Interviewer: The target is bacterial Immunity protein 22: MSTYNVTTKIHVWLGKTAQSREEFARYFDGSPAGHDQGHGASQFDHDLQLAWYDDDLIGVYYNEEDDSLATAIDEIPTSPRSIGQIQARCQEVGLTAANAMFYYEYAGLVVPDPARRYNDLTYLGCFDNA

The starting binder is a nanobody, numbered sequentially: QVQLQESGGGLVQAGGSLRLSCAASGNFPISNPMGWYRQAPGKEREFVASIKWLGDADYADSVKGRFTISRDNAKNTVYLQMNSLKPEDTAVYYCAVRARTKGGGPEYYYYWGQGTQVTVSS

Modelled complex:
């Protein structure tokens, strides 16, 4: 079995959504049958083809009051170097505002169809997670 | 920017039950773990229970089997159902939200409520 550090990378989704906070959060809501089964039942699980994940590695942010890009990026708990890479990617894709963000610290993740929107958000990519 | 509003404390006889609630508001990640800590007079604040955003819960040994934590993510509210209460459960109960420090550090920061008094009489 190969040794693989799953937290060496962080995947980031960022953007604006017209959804309410409750609607945005529902994307991650799974079956109530049990937390292991619940992890496999959400729309998030389905879209990313996940069987299971550690929810300590997932972060979800929603700002009801404004769409400050800087504020949303500041909620990503990664190194200043990785933050700089995320900011550069935002400029590259023309993203100037965001009221929502989510991240997943999993180096083994392959995002299906990176160009589609996920819960209304833009997938920015996979970054080093220092 | 983050406000935590506790409710549900009070006076109850040993063996009784109480349900605490804590509503969180303000701008912060909605996926942060939430929980309860307590502090009796003259003692340090101690962990009671926590619940991760997707429902995974953890409990102090002293309350396992008697207390149940749950959360309603749509309301951004956490609950603590306290059954079979004992006089030693008497304390101020604080709602907490655990956030990671910004800038990539491994440390955590806590947002705290004002606390609600629970008194268990014999």
């Amino acid at each position: 079995m190969s040794t693989y550090n799953v937290t060496t990378k962080i995947h980031v989704w960022l953007g604006k959504t017209a959804q309410s906070r409750e609607e945005f959060a529902r994307y991650f809501d799974g079956s109530p049958a049990g937390h292991d089964q619940g992890h496999g039942a959400s729309q998030f699980d389905h879209d990313l083809q996940l069987a299971w994940y550690d929810d300590d590695l997932i972060g979800v942010y929603y700002n009801e009051e404004d769409d400050s890009l800087a504020t949303a990026i500041d909620e990503i708990p990664t190194s200043p170097r990785s933050i700089g890479q995320i900011q550069a990617r935002c400029q590259e894709v023309g993203l100037t505002a965001a009221n929502a963000m989510f991240y997943y610290e999993y180096a083994g993740l392959v995002v299906p169809d990176p160009a589609r929107r996920y819960n209304d958000l833009t997938y920015l990519g996979c970054f080093d997670n220092a | 920017q983050v406000q935590l509003q506790e409710s549900g404390g009070g006076l109850v006889q040993a063996g009784g039950s109480l349900r605490l609630s804590c509503a969180a508001s303000g701008n912060f990640p909605i996926s942060n773990p939430m929980g309860w800590y307590r502090q009796a007079p003259g003692k340090e604040r101690e962990f009671v229970a926590s619940i991760k955003w997707l429902g995974d819960a953890d409990y102090a040994d002293s309350v396992k089997g008697r207390f149940t934590i749950s959360r309603d993510n749509a309301k951004n509210t956490v609950y603590l159902q306290m059954n079979s209460l004992k006089p030693e459960d008497t304390a101020v109960y604080y709602c907490a939200v655990r956030a990671r420090t910004k800038g990539g550090g491994p440390e955590y920061y806590y947002y705290w409520g004002q606390g609600t008094q629970v008194t268990v009489s014999s």

All structures and outcomes here are computed predictions, not measurements.

Does the binder with Asn27→Glu/Ile30→Val/Gly55→Met/Arg100→Gly bind less or more avidly?

Designer: Far less avidly, by prediction. Binder Arg100 originally forms a salt bridge with target Glu105, and binder Ile30 rests against target Arg21, Ala25 and Val60. Removing that charge and shortening that hydrophobic side chain could both hurt, but the variant has no reliable pose, and no edit can be singled out.

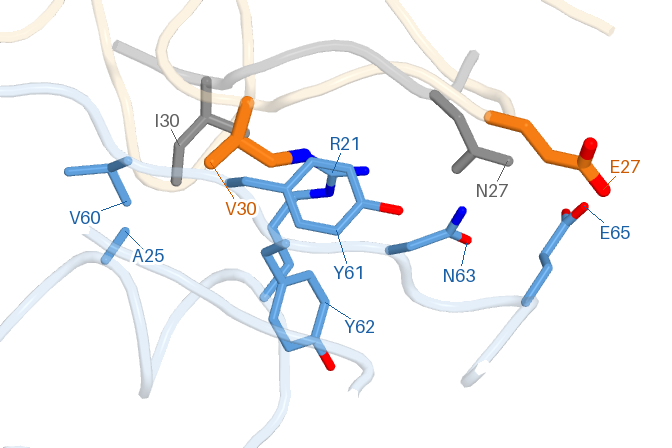
Ile30→Val and Asn27→Glu near target Arg21, Val60 and Tyr62, with old side chains gray, new ones orange and target residues blue. Throughout, dashed lines are the polar contacts of just the one model drawn; only those that persist from model to model count as bonds in the text.

Interviewer: Does Lys102→Arg improve or spoil binding, compared with the same parent sequence?

Designer: It seems to do neither in the model, so it is not kept. Both side chains form salt bridges with target Asp74 and Glu75, suggesting that either positive group serves.

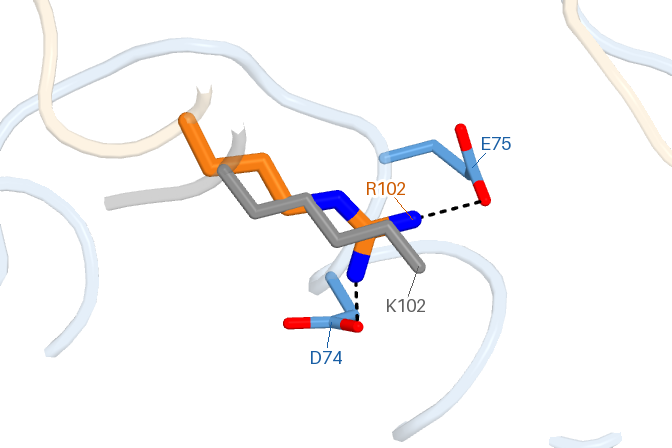
Lys102→Arg beside target Asp74 and Glu75.

Interviewer: Does binding get worse or better with Asn27→Ser/Asp56→Pro/Arg100→Ala/Gly104→Leu?

Designer: Much worse, the prediction says. Alanine cannot replace binder Arg100's salt bridge, and leucine might disturb the backbone hydrogen bond between binder Gly104 and target Thr78. Both are inferences, since the variant cannot be placed with confidence.

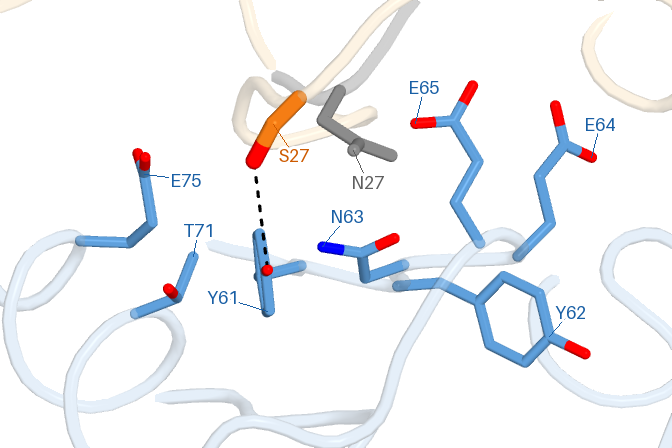
Asn27→Ser near target Tyr62, Asn63, Glu64 and Glu65.

Interviewer: Does the Leu54→Gly/Gly103→Ala design bind less or more avidly?

Designer: Less avidly, as modelled. In the parent sequence, Leu54 lies against target Tyr53 and Asp55, while binder Gly103 only grazes the target loop around Ser79. Lost leucine packing is a plausible cause, though the new pose is uncertain.

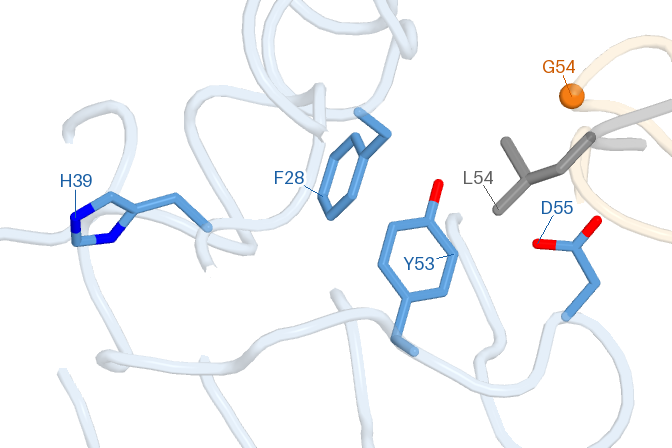
Leu54→Gly beside target Phe28, His39, Tyr53 and Asp55.

Interviewer: Does Gly55→Asn tend to improve or spoil binding?

Designer: Neither, by prediction, and the parent sequence stays. A glancing contact with target Asp55 becomes one with target Gln37, so this position seems to contribute little. Binder Pro29 and Ser31 also lose contacts, at no apparent cost.

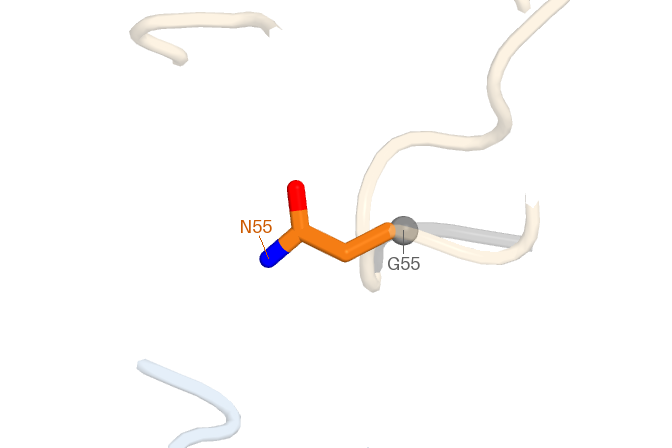
Gly55→Asn, with no target residue near enough to draw.

Interviewer: Is binding worse or better with Ser31→Arg/Leu54→Val/Gly103→Ser/Gly104→Lys?

Designer: Worse, the model suggests. Binder Arg31 gains a salt bridge with target Asp55 but gives up serine's hydrogen bonds to target Val60. Binder Lys104 reaches target Thr7, Asn129 and Ala130 instead of Thr78. The pose shifts, and binder Lys52 stops packing against target Asp55 and Asp56. The long new side chains may be displacing the binder.

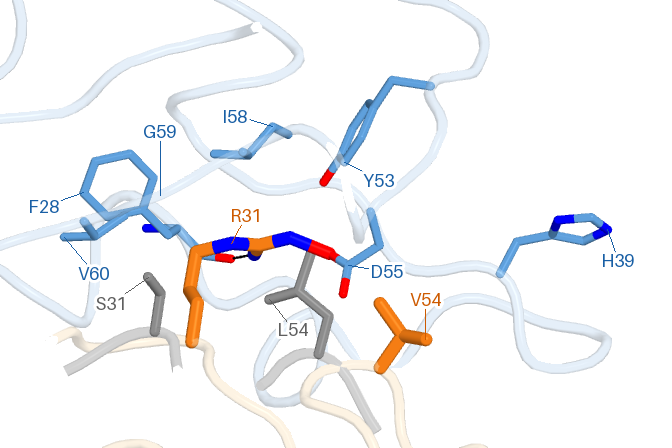
Ser31→Arg and Leu54→Val near target Phe28, Tyr53, Asp55 and Val60.

Interviewer: With Ser31→Thr, does it bind less or more avidly?

Designer: More avidly, by prediction, and this becomes the parent sequence. Serine hydrogen-bonds to target Val60, whereas threonine packs against target Ile58 and Val60. Its extra methyl group probably suits that hydrophobic strand. Binder Trp53 also leaves target Val60 and gains hydrogen bonds with target Phe28 and Asp55, so some benefit may be indirect.

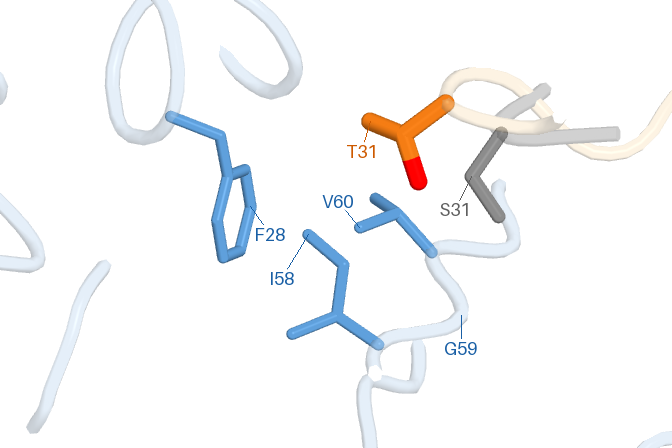
Ser31→Thr beside target Phe28, Ile58, Gly59 and Val60.

Interviewer: Does Ile30→Leu/Leu54→Glu improve or spoil binding?

Designer: It is predicted to spoil it. Binder Leu30 keeps isoleucine's contacts. Binder Glu54 replaces packing against target His39, Tyr53 and Asp55 with a hydrogen bond to that tyrosine, and puts a negative charge beside the aspartate. Repulsion and lost packing are likely causes, though the edits come together.

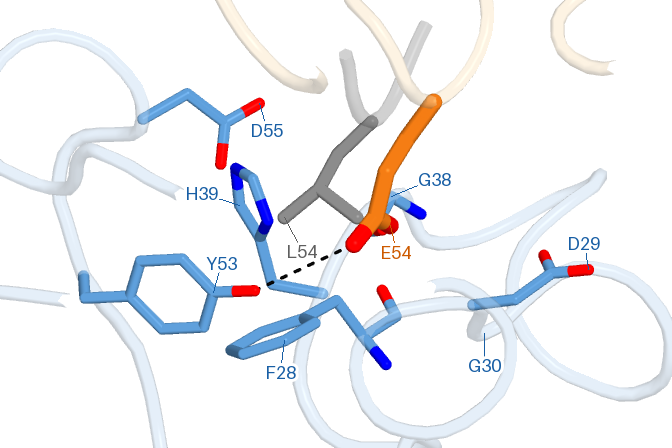
Leu54→Glu near target His39, Tyr53 and Asp55.

Interviewer: Does binding get worse or better with Pro106→Arg?

Designer: Most likely neither, according to the model, so the parent sequence is unchanged. Proline has no steady partner, while arginine forms a salt bridge with target Glu105. Binder Trp53 loses its packing against target Asp55, which may offset the gain.

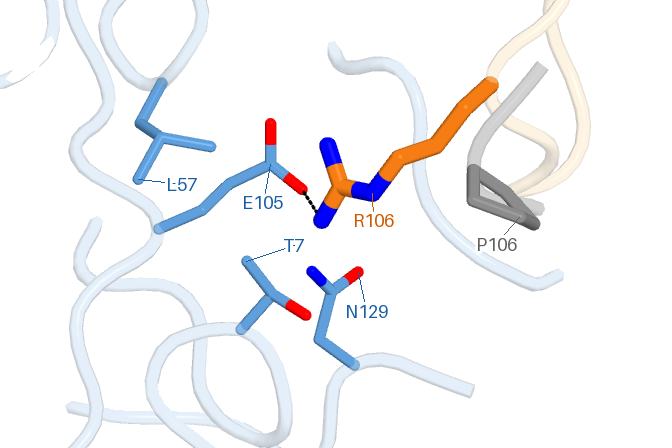
Pro106→Arg near target Thr7, Leu57, Glu105 and Asn129.

Interviewer: Does the Pro33→Ile design bind less or more avidly?

Designer: Less avidly, as computed. Proline only brushes target Asp56, and isoleucine makes no lasting contact. Elsewhere, binder Thr31, Lys52 and Trp53 lose contacts while binder Asn27 gains some with target Glu64 and Glu65. Proline's rigid ring may therefore help shape the first binding loop, CDR1.

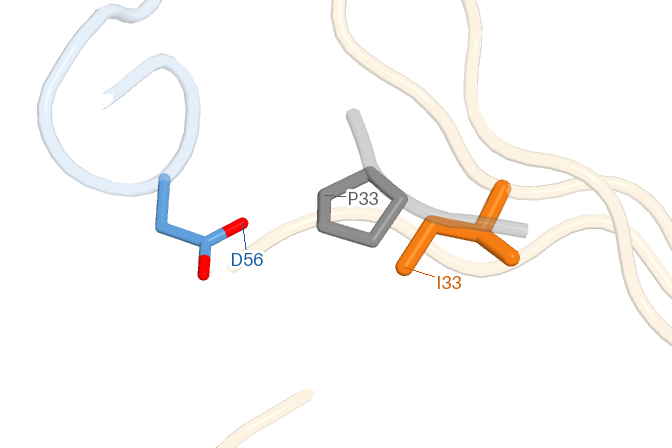
Pro33→Ile near target Asp56.

Interviewer: Does Leu54→Gly alone tend to improve or spoil binding?

Designer: It tends to spoil it in the prediction. The backbone hydrogen bond to target Asp55 survives, but packing against target His39, Tyr53 and Asp55 disappears. This isolated edit suggests that the leucine side chain itself matters.

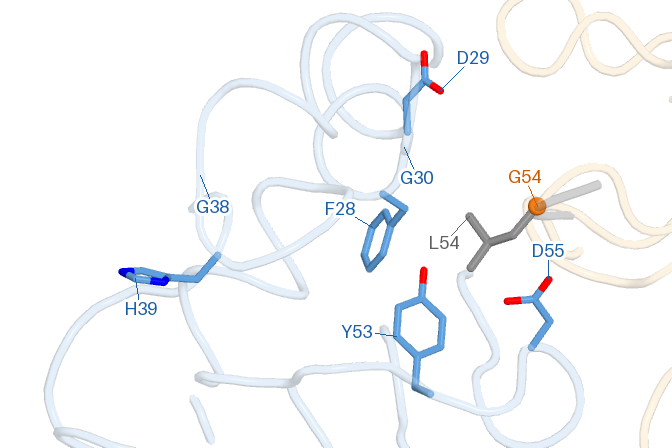
Leu54→Gly near target His39, Tyr53 and Asp55.

Interviewer: Is binding worse or better with Leu54→Gly/Arg98→Glu/Lys102→Arg/Gly104→Leu?

Designer: Far worse, by prediction, with no dependable pose. Besides repeating the unfavorable loss of binder Leu54, this reverses the charge of binder Arg98, which pairs with target Asp56 in the parent sequence. Glutamate would probably repel that aspartate, but each edit's share is unknown.

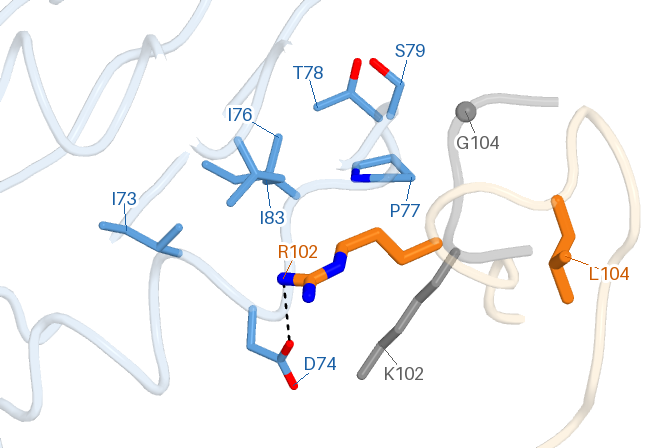
Lys102→Arg and Gly104→Leu near target Asp74, Pro77, Thr78 and Ser79.

Interviewer: Does Asn27→Glu/Gly103→Asn make it bind less or more avidly?

Designer: Much less avidly, the model indicates. Binder Asn27 only skims target Tyr62, and binder Gly103 target Thr78 and Ser79, so these contacts do not explain the drop, and no clear new pose emerges. An added acid may suit this acidic surface poorly, or the loop may need glycine's flexibility.

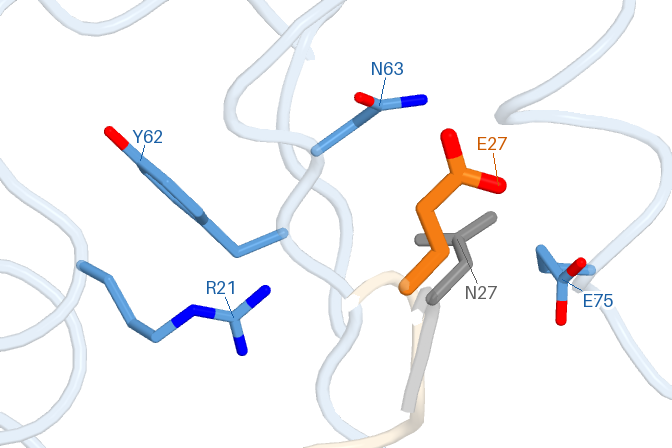
Asn27→Glu near target Arg21, Tyr62, Asn63 and Glu75.

Interviewer: Does Leu54→Val/Arg100→Thr improve or spoil binding?

Designer: It is expected to spoil it badly, and the binder's placement becomes uncertain. Valine has less reach toward target His39 and Tyr53, while threonine lacks the length and charge with which arginine meets target Pro77 and Glu105. Every design so far that replaces binder Arg100 fares far worse, though always alongside other edits.

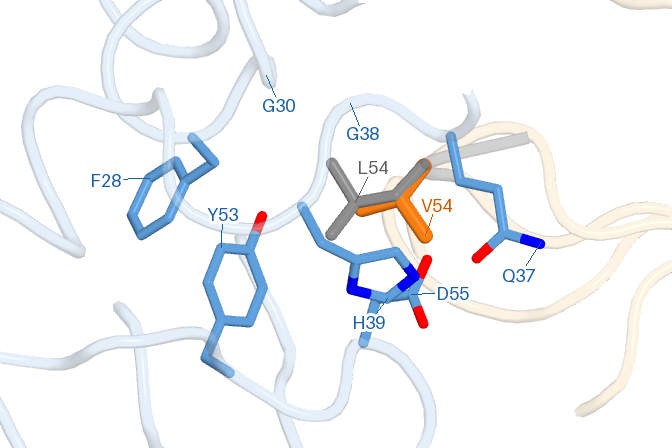
Leu54→Val, laid onto the parent sequence's pose, near target His39, Tyr53 and Asp55.

Interviewer: Does binding get worse or better with Asn32→Asp/Ala99→Arg/Lys102→Arg/Gly104→Pro?

Designer: Better, by prediction, and all four edits enter the parent sequence. Binder Arg99 forms a salt bridge with target Glu75, where alanine had no steady partner. Binder Arg102 pairs with target Glu75 as well as Asp74. Binder Pro104 settles against target Thr78, Ser79 and Ala130, where glycine made only light contact. Binder residue 32 has no regular contact either way. Charge pairing and closer packing probably help, but no edit earns the credit alone.

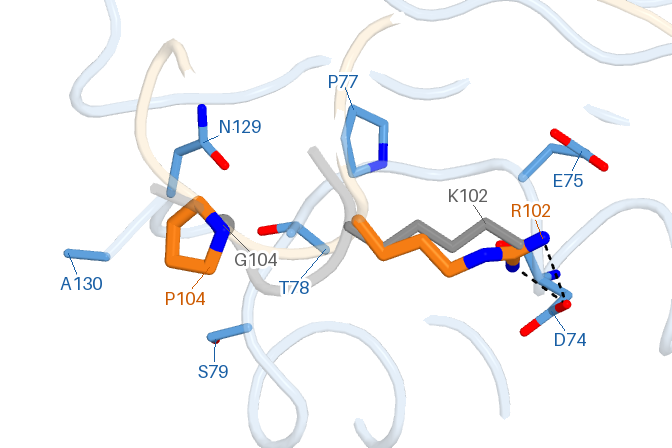
Gly104→Pro and Lys102→Arg near target Asp74, Glu75, Thr78, Ser79 and Ala130.

Interviewer: Does the Gly26→Gln/Pro106→Arg design bind less or more avidly?

Designer: More avidly, as modelled, and both edits are kept. Binder Gln26 trades glycine's backbone hydrogen bond to target Arg21 for packing against target Asn63 and Glu64 and a hydrogen bond to the latter's backbone. Unlike proline, binder Arg106 engages target Glu105 through a salt bridge and the backbone of target Asp56 through a hydrogen bond. Pro106→Arg alone was neutral earlier, so the gain may come from glutamine or from arginine's new context.

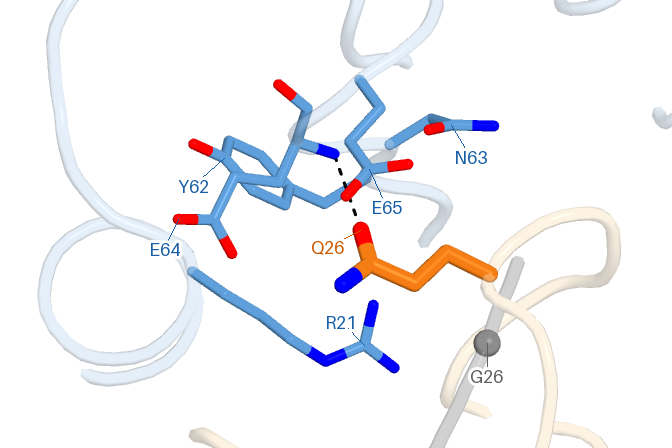
Gly26→Gln near target Arg21, Asn63 and Glu64.

Interviewer: Which design is best overall?

Designer: That one, which is predicted to bind far better than the start. It carries Gly26→Gln/Ser31→Thr/Asn32→Asp/Ala99→Arg/Lys102→Arg/Gly104→Pro/Pro106→Arg.

Its sequence is: QVQLQESGGGLVQAGGSLRLSCAASQNFPITDPMGWYRQAPGKEREFVASIKWLGDADYADSVKGRFTISRDNAKNTVYLQMNSLKPEDTAVYYCAVRRRTRGPGREYYYYWGQGTQVTVSS

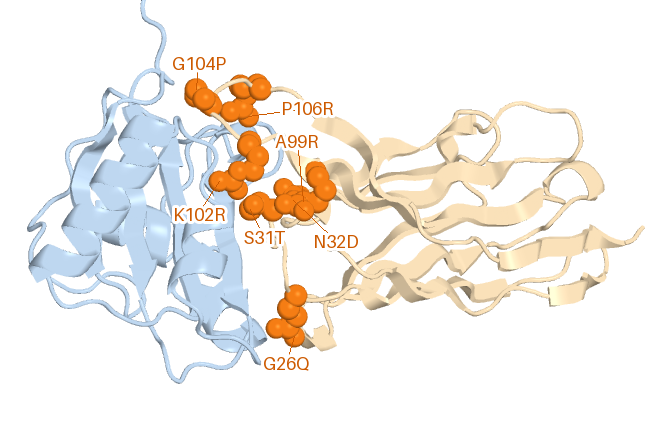
The whole final complex, with the target pale blue, the binder pale orange and side chains that differ from the start as orange spheres.

Interviewer: What does this target want from a binder?

Designer: The predictions favor positive side chains facing its acidic patches. Binder Lys52 meets target Asp55 and Asp56, binder Arg99 and Arg102 meet target Glu75 and Asp74, and binder Arg100 and Arg106 meet target Glu105. Still, an extra salt bridge does not guarantee a gain.

They also favor close packing: hydrophobic Ile30 and compact Thr31 of the binder on the target strand around Val60, aromatic binder Trp53 on target Phe28, and a full leucine at binder position 54 beside target Asp55. At the edges, binder Gln26 offers a hydrogen bond and binder Pro104 a small nonpolar ring, though each is supported only in combination.

They argue against glycine at binder position 54 and against trading binder Pro33 for isoleucine. Less certainly, because the edits come in groups, they disfavor removing binder Arg100, placing glutamate at binder positions 27, 54 or 98, and putting long side chains at binder positions 31 or 104.